# Mutations in a minibinder against an MPN domain-containing protein

The target is an MPN domain-containing protein from an Acidobacteriota bacterium.

Target sequence: MISLSKDLMERIRSHGRETYPEECVGALLGRKGEPAHVVSVERIDNIRTAERARRYEISPQDYLRVEGLAAEKSLALLGFYHSHPDHPAAPSAYDREHAFPFFHYLVCAVAGGRPGDVTAWTLSEDTGEFEREPILEEEA

Starting binder sequence: MSEAKKELYILFGLMQKKELDGMSIEDMKKFIKENEEIKNKTKDPETKSIAQKLIRQLERKIKEKEAQ

Folding the sequences together gives this model.
Amino acid sequence: MISLSKDLMERIRSHGRETYPEECVGALLGRKGEPAHVVSVERIDNIRTAERARRYEISPQDYLRVEGLAAEKSLALLGFYHSHPDHPAAPSAYDREHAFPFFHYLVCAVAGGRPGDVTAWTLSEDTGEFEREPILEEEA
Amino acid sequence: MSEAKKELYILFGLMQKKELDGMSIEDMKKFIKENEEIKNKTKDPETKSIAQKLIRQLERKIKEKEAQ
Repeated sequence: MISLSKDLMERIRSHGRETYPEECVGALLGRKGEPAHVVSVERIDNIRTAERARRYEISPQDYLRVEGLAAEKSLALLGFYHSHPDHPAAPSAYDREHAFPFFHYLVCAVAGGRPGDVTAWTLSEDTGEFEREPILEEEA
Repeated sequence: MSEAKKELYILFGLMQKKELDGMSIEDMKKFIKENEEIKNKTKDPETKSIAQKLIRQLERKIKEKEAQ
């Protein structure tokens, strides 16, 4: 289970709107636990050179940067979000291949440039498949 | 963050860019051995998971090259 404010949800949706028709990506920073509690989100440049409308990439430097930023704020890197332009808010086989089991993954659908559903997922080490988890959206 | 975990993130990023297509099987085997050493020594479960995922991806890539 992962919790975040409506303001942070809107920041994710706005990012997906801005990069449409390409995928956006960003980091989730916060406190581990049940629920994992997101405190801030950090945009990451999608460095994918091809298929950016359905693929994203994170540079090694960006992994290190967001890990360092989390540590500076006494927070943890909880995971990432990305958008799916004109596709459902569900992870692809590509997303599964590039995921780690210790991160949370949020997927934001952006249909025709309009952000909509946001879903949350974790990768099971036992099955190698994504499992849906609830989002607890806080009023603030 | 440990130096080992930083190194694994860098290597994982290179693998996402498909730079392994130009790497020799001998170099891939060397990276597998290095990642196995990290996996066996680390007490950090995230570092262990990264190393294990990299080993699996390298092993699959070796199989693909050997089948060509």

All structures and binding effects described here are predictions; none has been measured.

## 1. Ile50→Met

Ile50→Met, in the binder's third helix, outperforms the starting design in silico and gives the working design. Ile50 rests against target Phe100 and Phe102, while methionine keeps only Phe100. Elsewhere, binder Phe12 gains contact with target Tyr63, and binder Gln16 with target Glu57. The flexible, unbranched side chain may let the binder settle more favorably.

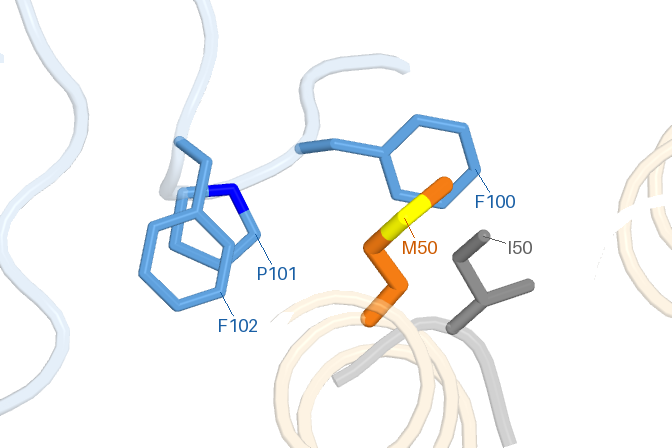
Ile50→Met, with the old side chain in gray, the new one in orange, and target Phe100, Pro101 and Phe102 in blue. Dashes in these pictures mark polar contacts in a single prediction; a bond that most other predictions lack is treated as absent in the text.

## 2. Met1→Phe

Met1→Phe, at the binder's N-terminus, ranks far worse and is dropped. Methionine lies against target Leu64 and Glu67, whereas the mutant cannot be placed reliably. A rigid ring may fit this helical surface less well than a pliable chain.

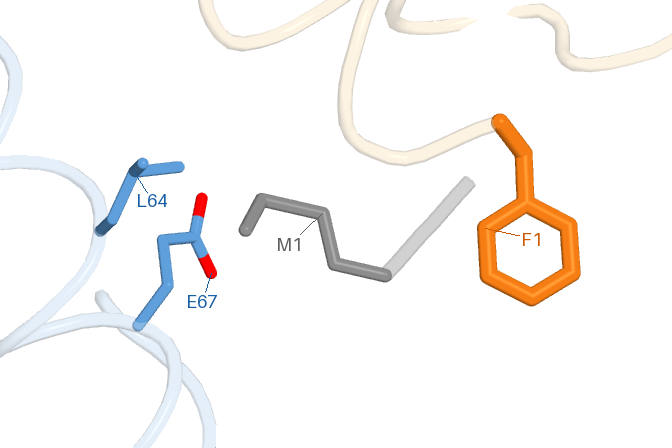
Met1→Phe, overlaid on the earlier design's pose, with target Leu64 and Glu67.

## 3. Met15→Ala

In helix 1, Met15→Ala is expected to hurt binding greatly, so methionine stays. Met15 has no consistent target partner, yet the alanine design lacks a dependable binding pose. The contacts do not explain the loss.

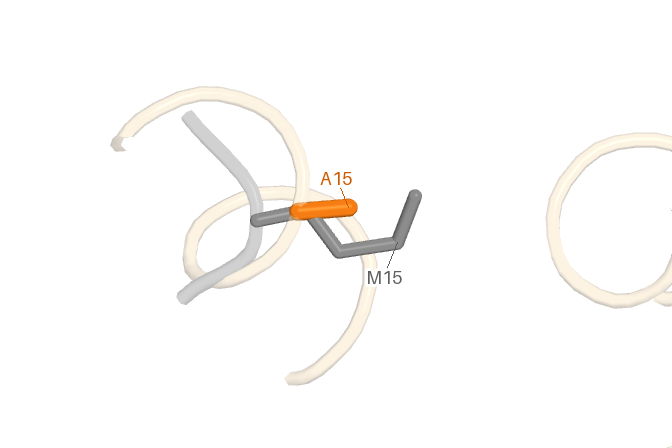
Met15→Ala, with no target residue near enough to draw.

## 4. Arg56→Lys

Arg56→Lys in helix 3 underperforms by a wide margin in silico and is discarded. Arginine only grazes target Glu125, and lysine keeps the positive charge, but the mutant's placement is uncertain. So light a contact hardly accounts for so large an effect.

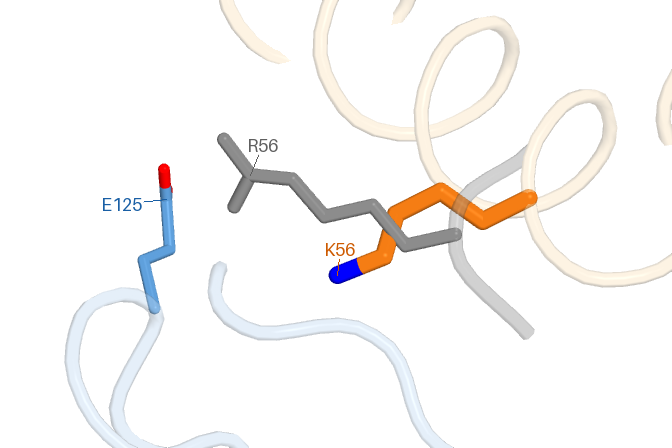
Arg56→Lys beside target Glu125.

## 5. Glu46→Asp

The design carrying Glu46→Asp in helix 3 ranks far worse and is not kept. Glutamate forms a salt bridge with target Lys32 and leans on target Phe102; with aspartate, no convincing complex emerges. Aspartate has the same charge but is one carbon shorter, and may lack the reach to serve both partners.

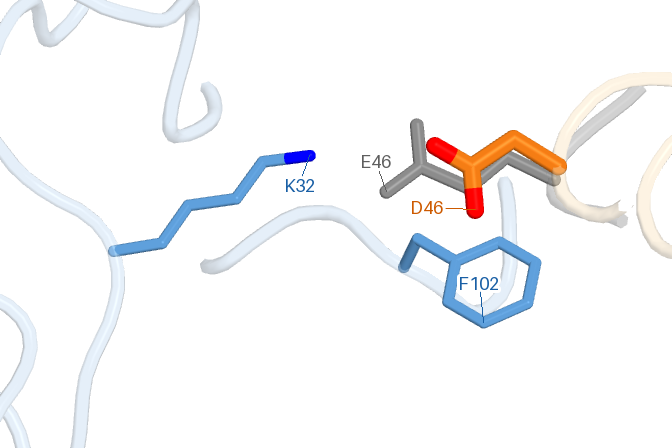
Glu46→Asp, overlaid on the earlier design's pose, with target Lys32 and Phe102.

## 6. Ile10→Gln, Phe12→His and Ser49→Ala

Together, Ile10→Gln and Phe12→His in helix 1 and Ser49→Ala in helix 3 are expected to help, and all three enter the working design. Position 10 skims target Pro60 before and after. The smaller, more polar His12 keeps target Phe100 but gives up Tyr63 and His98. Ser49 contacts target Phe102 and hydrogen-bonds to Glu125, whereas alanine only brushes target Pro101 and Glu125.

Binder Arg56 gains a hydrogen bond to the backbone of target Glu125. That bond and alanine's preference for helices may offset the lost contacts, but no single mutation can be credited.

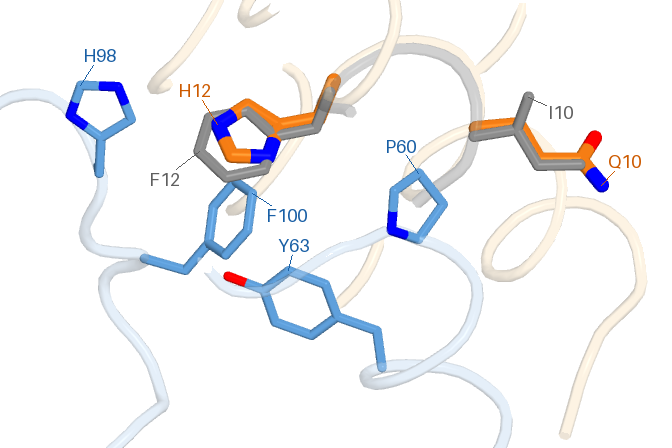
Phe12→His and Ile10→Gln with target Pro60, Tyr63, His98 and Phe100.

## 7. Gln52→Asn

Gln52→Asn in helix 3 ranks about level with the working design, which keeps glutamine. Neither amide engages the target steadily, so its length probably matters little here.

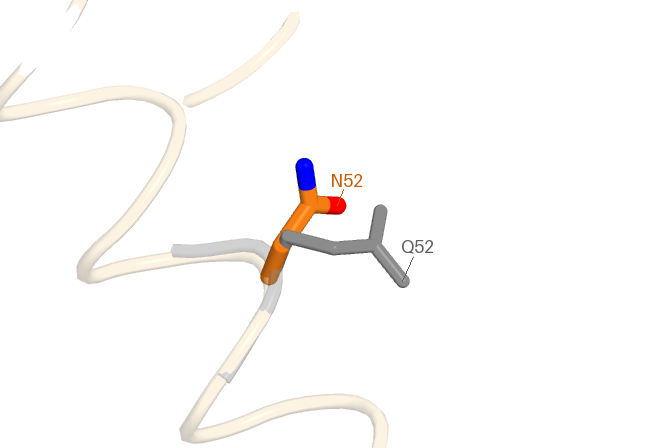
Gln52→Asn, with no target residue within drawing range.

## 8. Gly13→Asp

Gly13→Asp in helix 1 underperforms heavily in silico and is set aside. Glycine makes only glancing contact with target Pro60. Aspartate presses against that proline but brings a negative charge close to target Glu57. Binder Leu8 also loses target Phe100, although other contacts form, including binder His12 with target His98. Charge repulsion, perhaps with crowding, plausibly outweighs the gains.

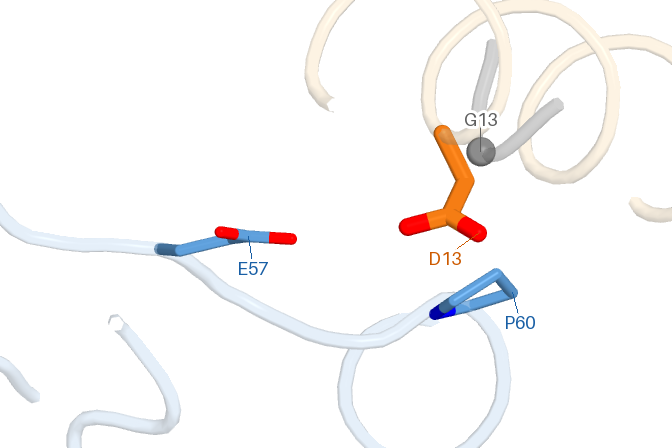
Gly13→Asp near target Glu57 and Pro60.

## 9. Gln57→Asn

Predicted binding is essentially unchanged by Gln57→Asn in helix 3, and glutamine is retained. Both amides hydrogen-bond to the backbone of target Glu97, but the shorter one no longer packs against it. Binder Arg60 gains a salt bridge to that glutamate while binder Leu8 loses target Phe100, so the changes may cancel.

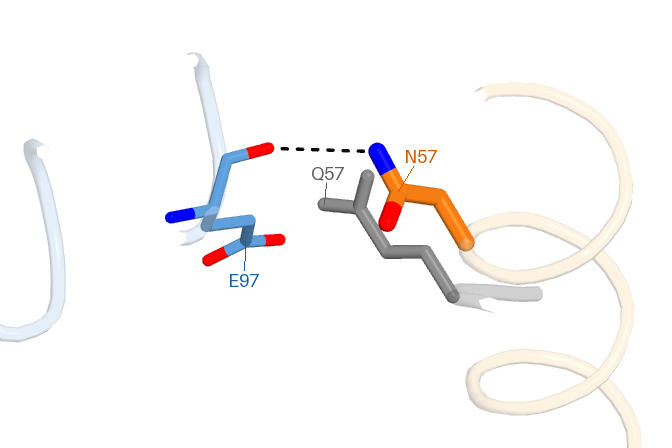
Gln57→Asn next to target Glu97.

## 10. Met15→Ala

Applied to the current working design, Met15→Ala again ranks far worse and is rejected. This time a pose is available: alanine lightly touches target His98, binder His12 gains contact with the same residue, and binder Arg60 pairs with target Glu97. These gains leave the decline unexplained. Methionine may instead support the binder's own fold.

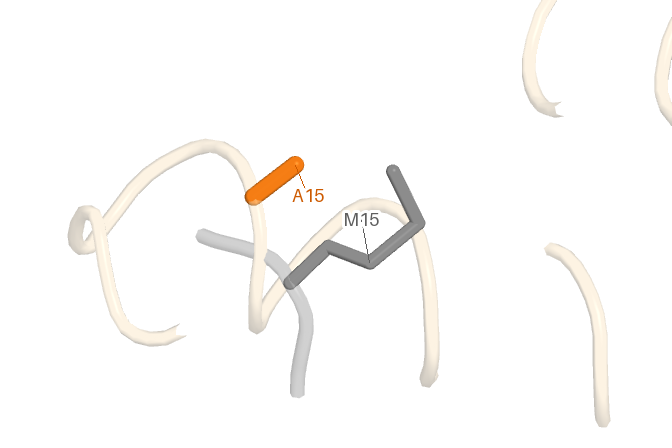
Met15→Ala, with no target residue close enough to show.

## 11. His12→Trp

His12→Trp in helix 1 outperforms the working design in silico and is carried forward. Histidine contacts only target Phe100, while tryptophan spans target Tyr63, His98 and Phe100 and hydrogen-bonds to Tyr63. The indole appears to suit this aromatic cluster by restoring the coverage of the earlier phenylalanine and adding a polar link. Binder Lys61 also gains a salt bridge to target Glu97, though binder Asp21 brings a like charge near it.

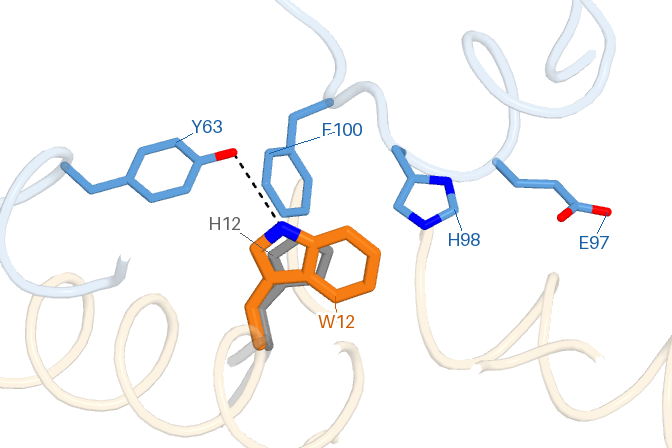
His12→Trp with target Tyr63, Glu97, His98 and Phe100.

## 12. Glu46→Phe

Glu46→Phe in helix 3 is expected to hurt severely and is not adopted. It removes the charge that pairs with target Lys32, and the binder no longer docks with any certainty. Although glutamate also contacts target Phe102, an aromatic ring seems a poor substitute.

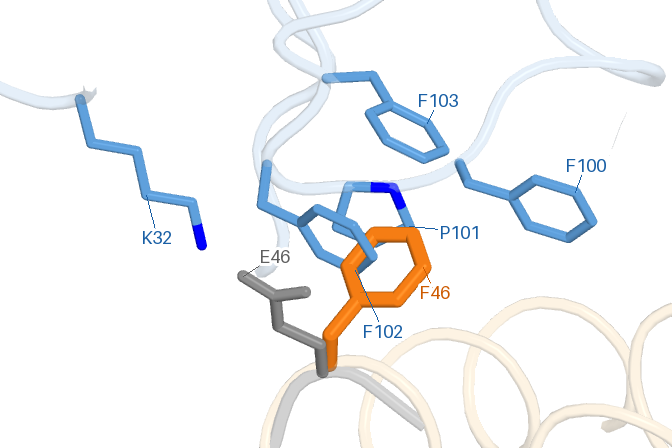
Glu46→Phe, overlaid on the earlier design's pose, with target Lys32, Phe100, Pro101, Phe102 and Phe103.

## 13. Lys6→Phe

With Lys6→Phe in helix 1, the design ranks far worse, so lysine remains. Both side chains lie against target Leu64, and the ring finds no new partner. Binder Arg60 gains a salt bridge to target Glu97, but binder Trp12 loses target His98 and binder Lys53 loses target Leu123. The bulkier residue may shift the binder enough to loosen those contacts.

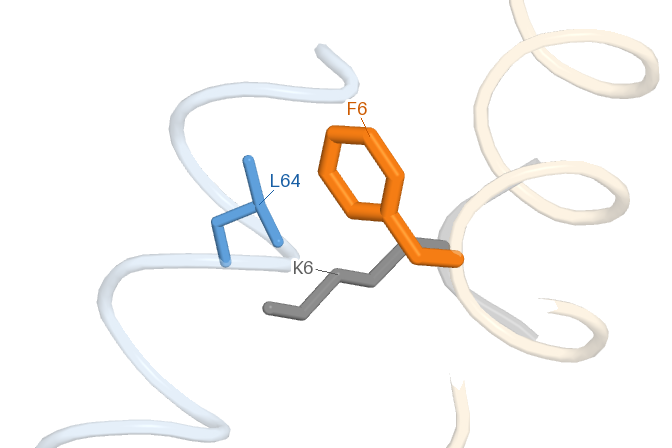
Lys6→Phe beside target Leu64.

## 14. Glu46→Lys

The charge reversal Glu46→Lys underperforms sharply in silico and is dropped. Contact with target Phe102 survives, but the salt bridge to target Lys32 gives way to two neighboring positive charges. Taken with the aspartate and phenylalanine designs, this suggests that position 46 needs both negative charge and glutamate's length.

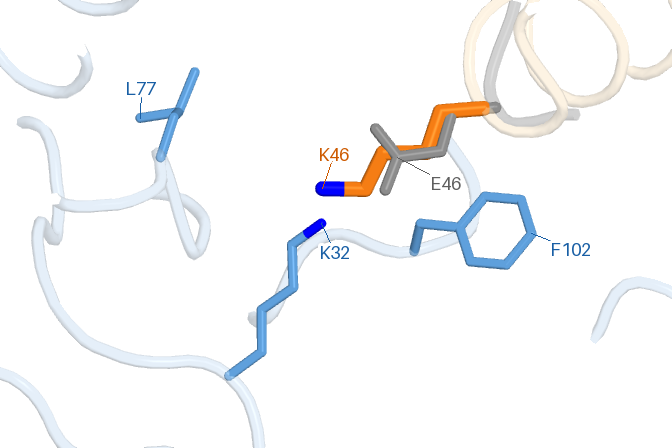
Glu46→Lys with target Lys32, Leu77 and Phe102.

## 15. Lys53→Glu

Lys53→Glu in helix 3 ranks far worse, leaving the working design unchanged. Lysine hydrogen-bonds to the backbone of target Arg96, Glu97 and Ala99 and lies along Pro101 and Leu123. Glutamate instead forms a salt bridge with target Arg96 and contacts Phe100 and Pro101, while binder Trp12 loses target His98. A carboxylate cannot donate hydrogen bonds to backbone carbonyls, and the new ion pair apparently does not compensate.

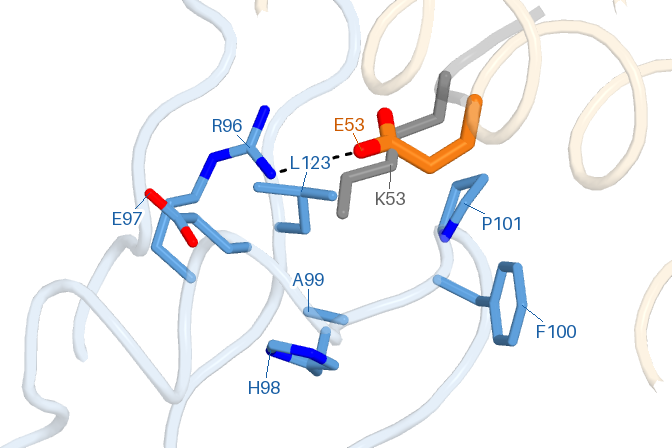
Lys53→Glu with target Arg96 through Pro101 and Leu123.

## 16. Tyr9→Asn, Gln16→Met and Glu46→Met

Combining Tyr9→Asn and Gln16→Met in helix 1 with Glu46→Met in helix 3 is expected to hurt greatly, and none is kept. In the working design, Tyr9 sits against target Tyr63 and Glu67, hydrogen-bonding to the latter. Binder Gln16 contacts target Glu57 and His98 and hydrogen-bonds to the backbone of target Ile58.

The mutant has no trustworthy pose. Asparagine lacks tyrosine's ring and reach, and methionine can replace neither Gln16's hydrogen bond nor Glu46's salt bridge to target Lys32. Any of these losses could contribute.

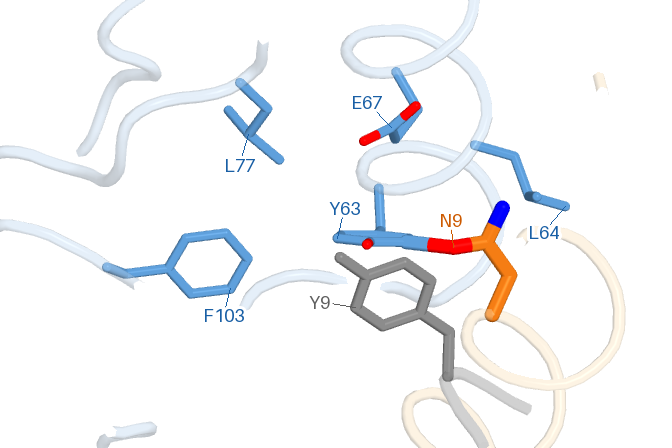
Tyr9→Asn with target Tyr63, Leu64, Glu67, Leu77 and Phe103.

## 17. Gly13→Tyr, Lys53→Leu and Arg60→Glu

A design with Gly13→Tyr in helix 1 and Lys53→Leu and Arg60→Glu in helix 3 underperforms badly in silico and is discarded. Its position on the target is unresolved. Glu60 could in principle relieve the repulsion between binder Arg60 and target Arg96. However, leucine cannot make Lys53's hydrogen bonds, and tyrosine adds considerable bulk near target Pro60. Their separate effects cannot be distinguished.

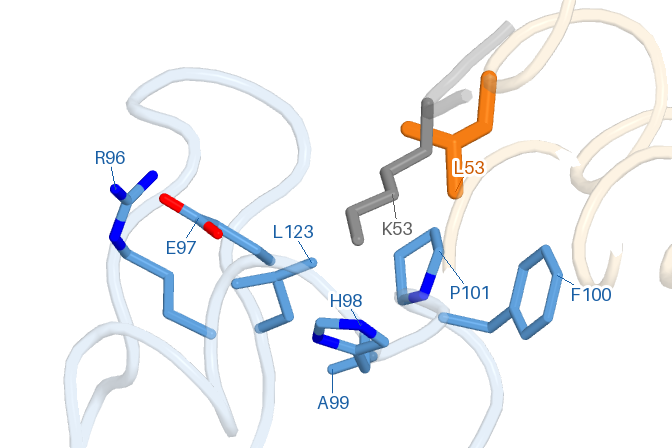
Lys53→Leu with target Arg96 through Pro101 and Leu123.

## Final design and target preferences

Design 11 is the best overall and ranks far better than the start, with a confidently predicted interface. It carries Ile10→Gln, Phe12→Trp (by way of histidine), Ser49→Ala and Ile50→Met.

Final binder sequence: MSEAKKELYQLWGLMQKKELDGMSIEDMKKFIKENEEIKNKTKDPETKAMAQKLIRQLERKIKEKEAQ

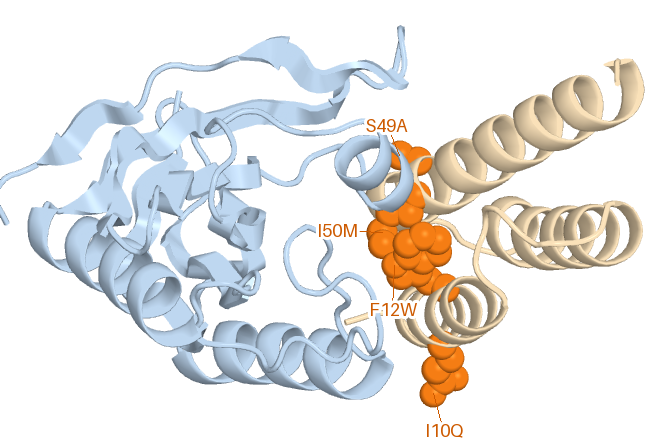
The final complex, with the target in pale blue, the binder in pale orange and side chains that differ from the start as orange spheres.

The predictions favor a binder whose first and third helices cover the target's aromatic residues. Position 12 does best with tryptophan, spanning target Tyr63, His98 and Phe100. Position 50 prefers flexible methionine to isoleucine, and in the final complex it reaches both target Phe100 and Phe102. Around these, the favored polar anchors are a glutamate at 46, long enough to pair with target Lys32, and a lysine at 53 that donates hydrogen bonds to the target backbone. Binder Tyr9 and Gln16 add packing and hydrogen bonds, though neither is tested alone.

The predictions disfavor shortening, neutralizing or reversing binder Glu46, making position 53 acidic, placing an acid at 13 near target Glu57, and putting phenylalanine at 1 or 6. They also favor keeping binder Met15 and Arg56 despite their sparse contacts, while binder positions 52 and 57 tolerate a shorter amide.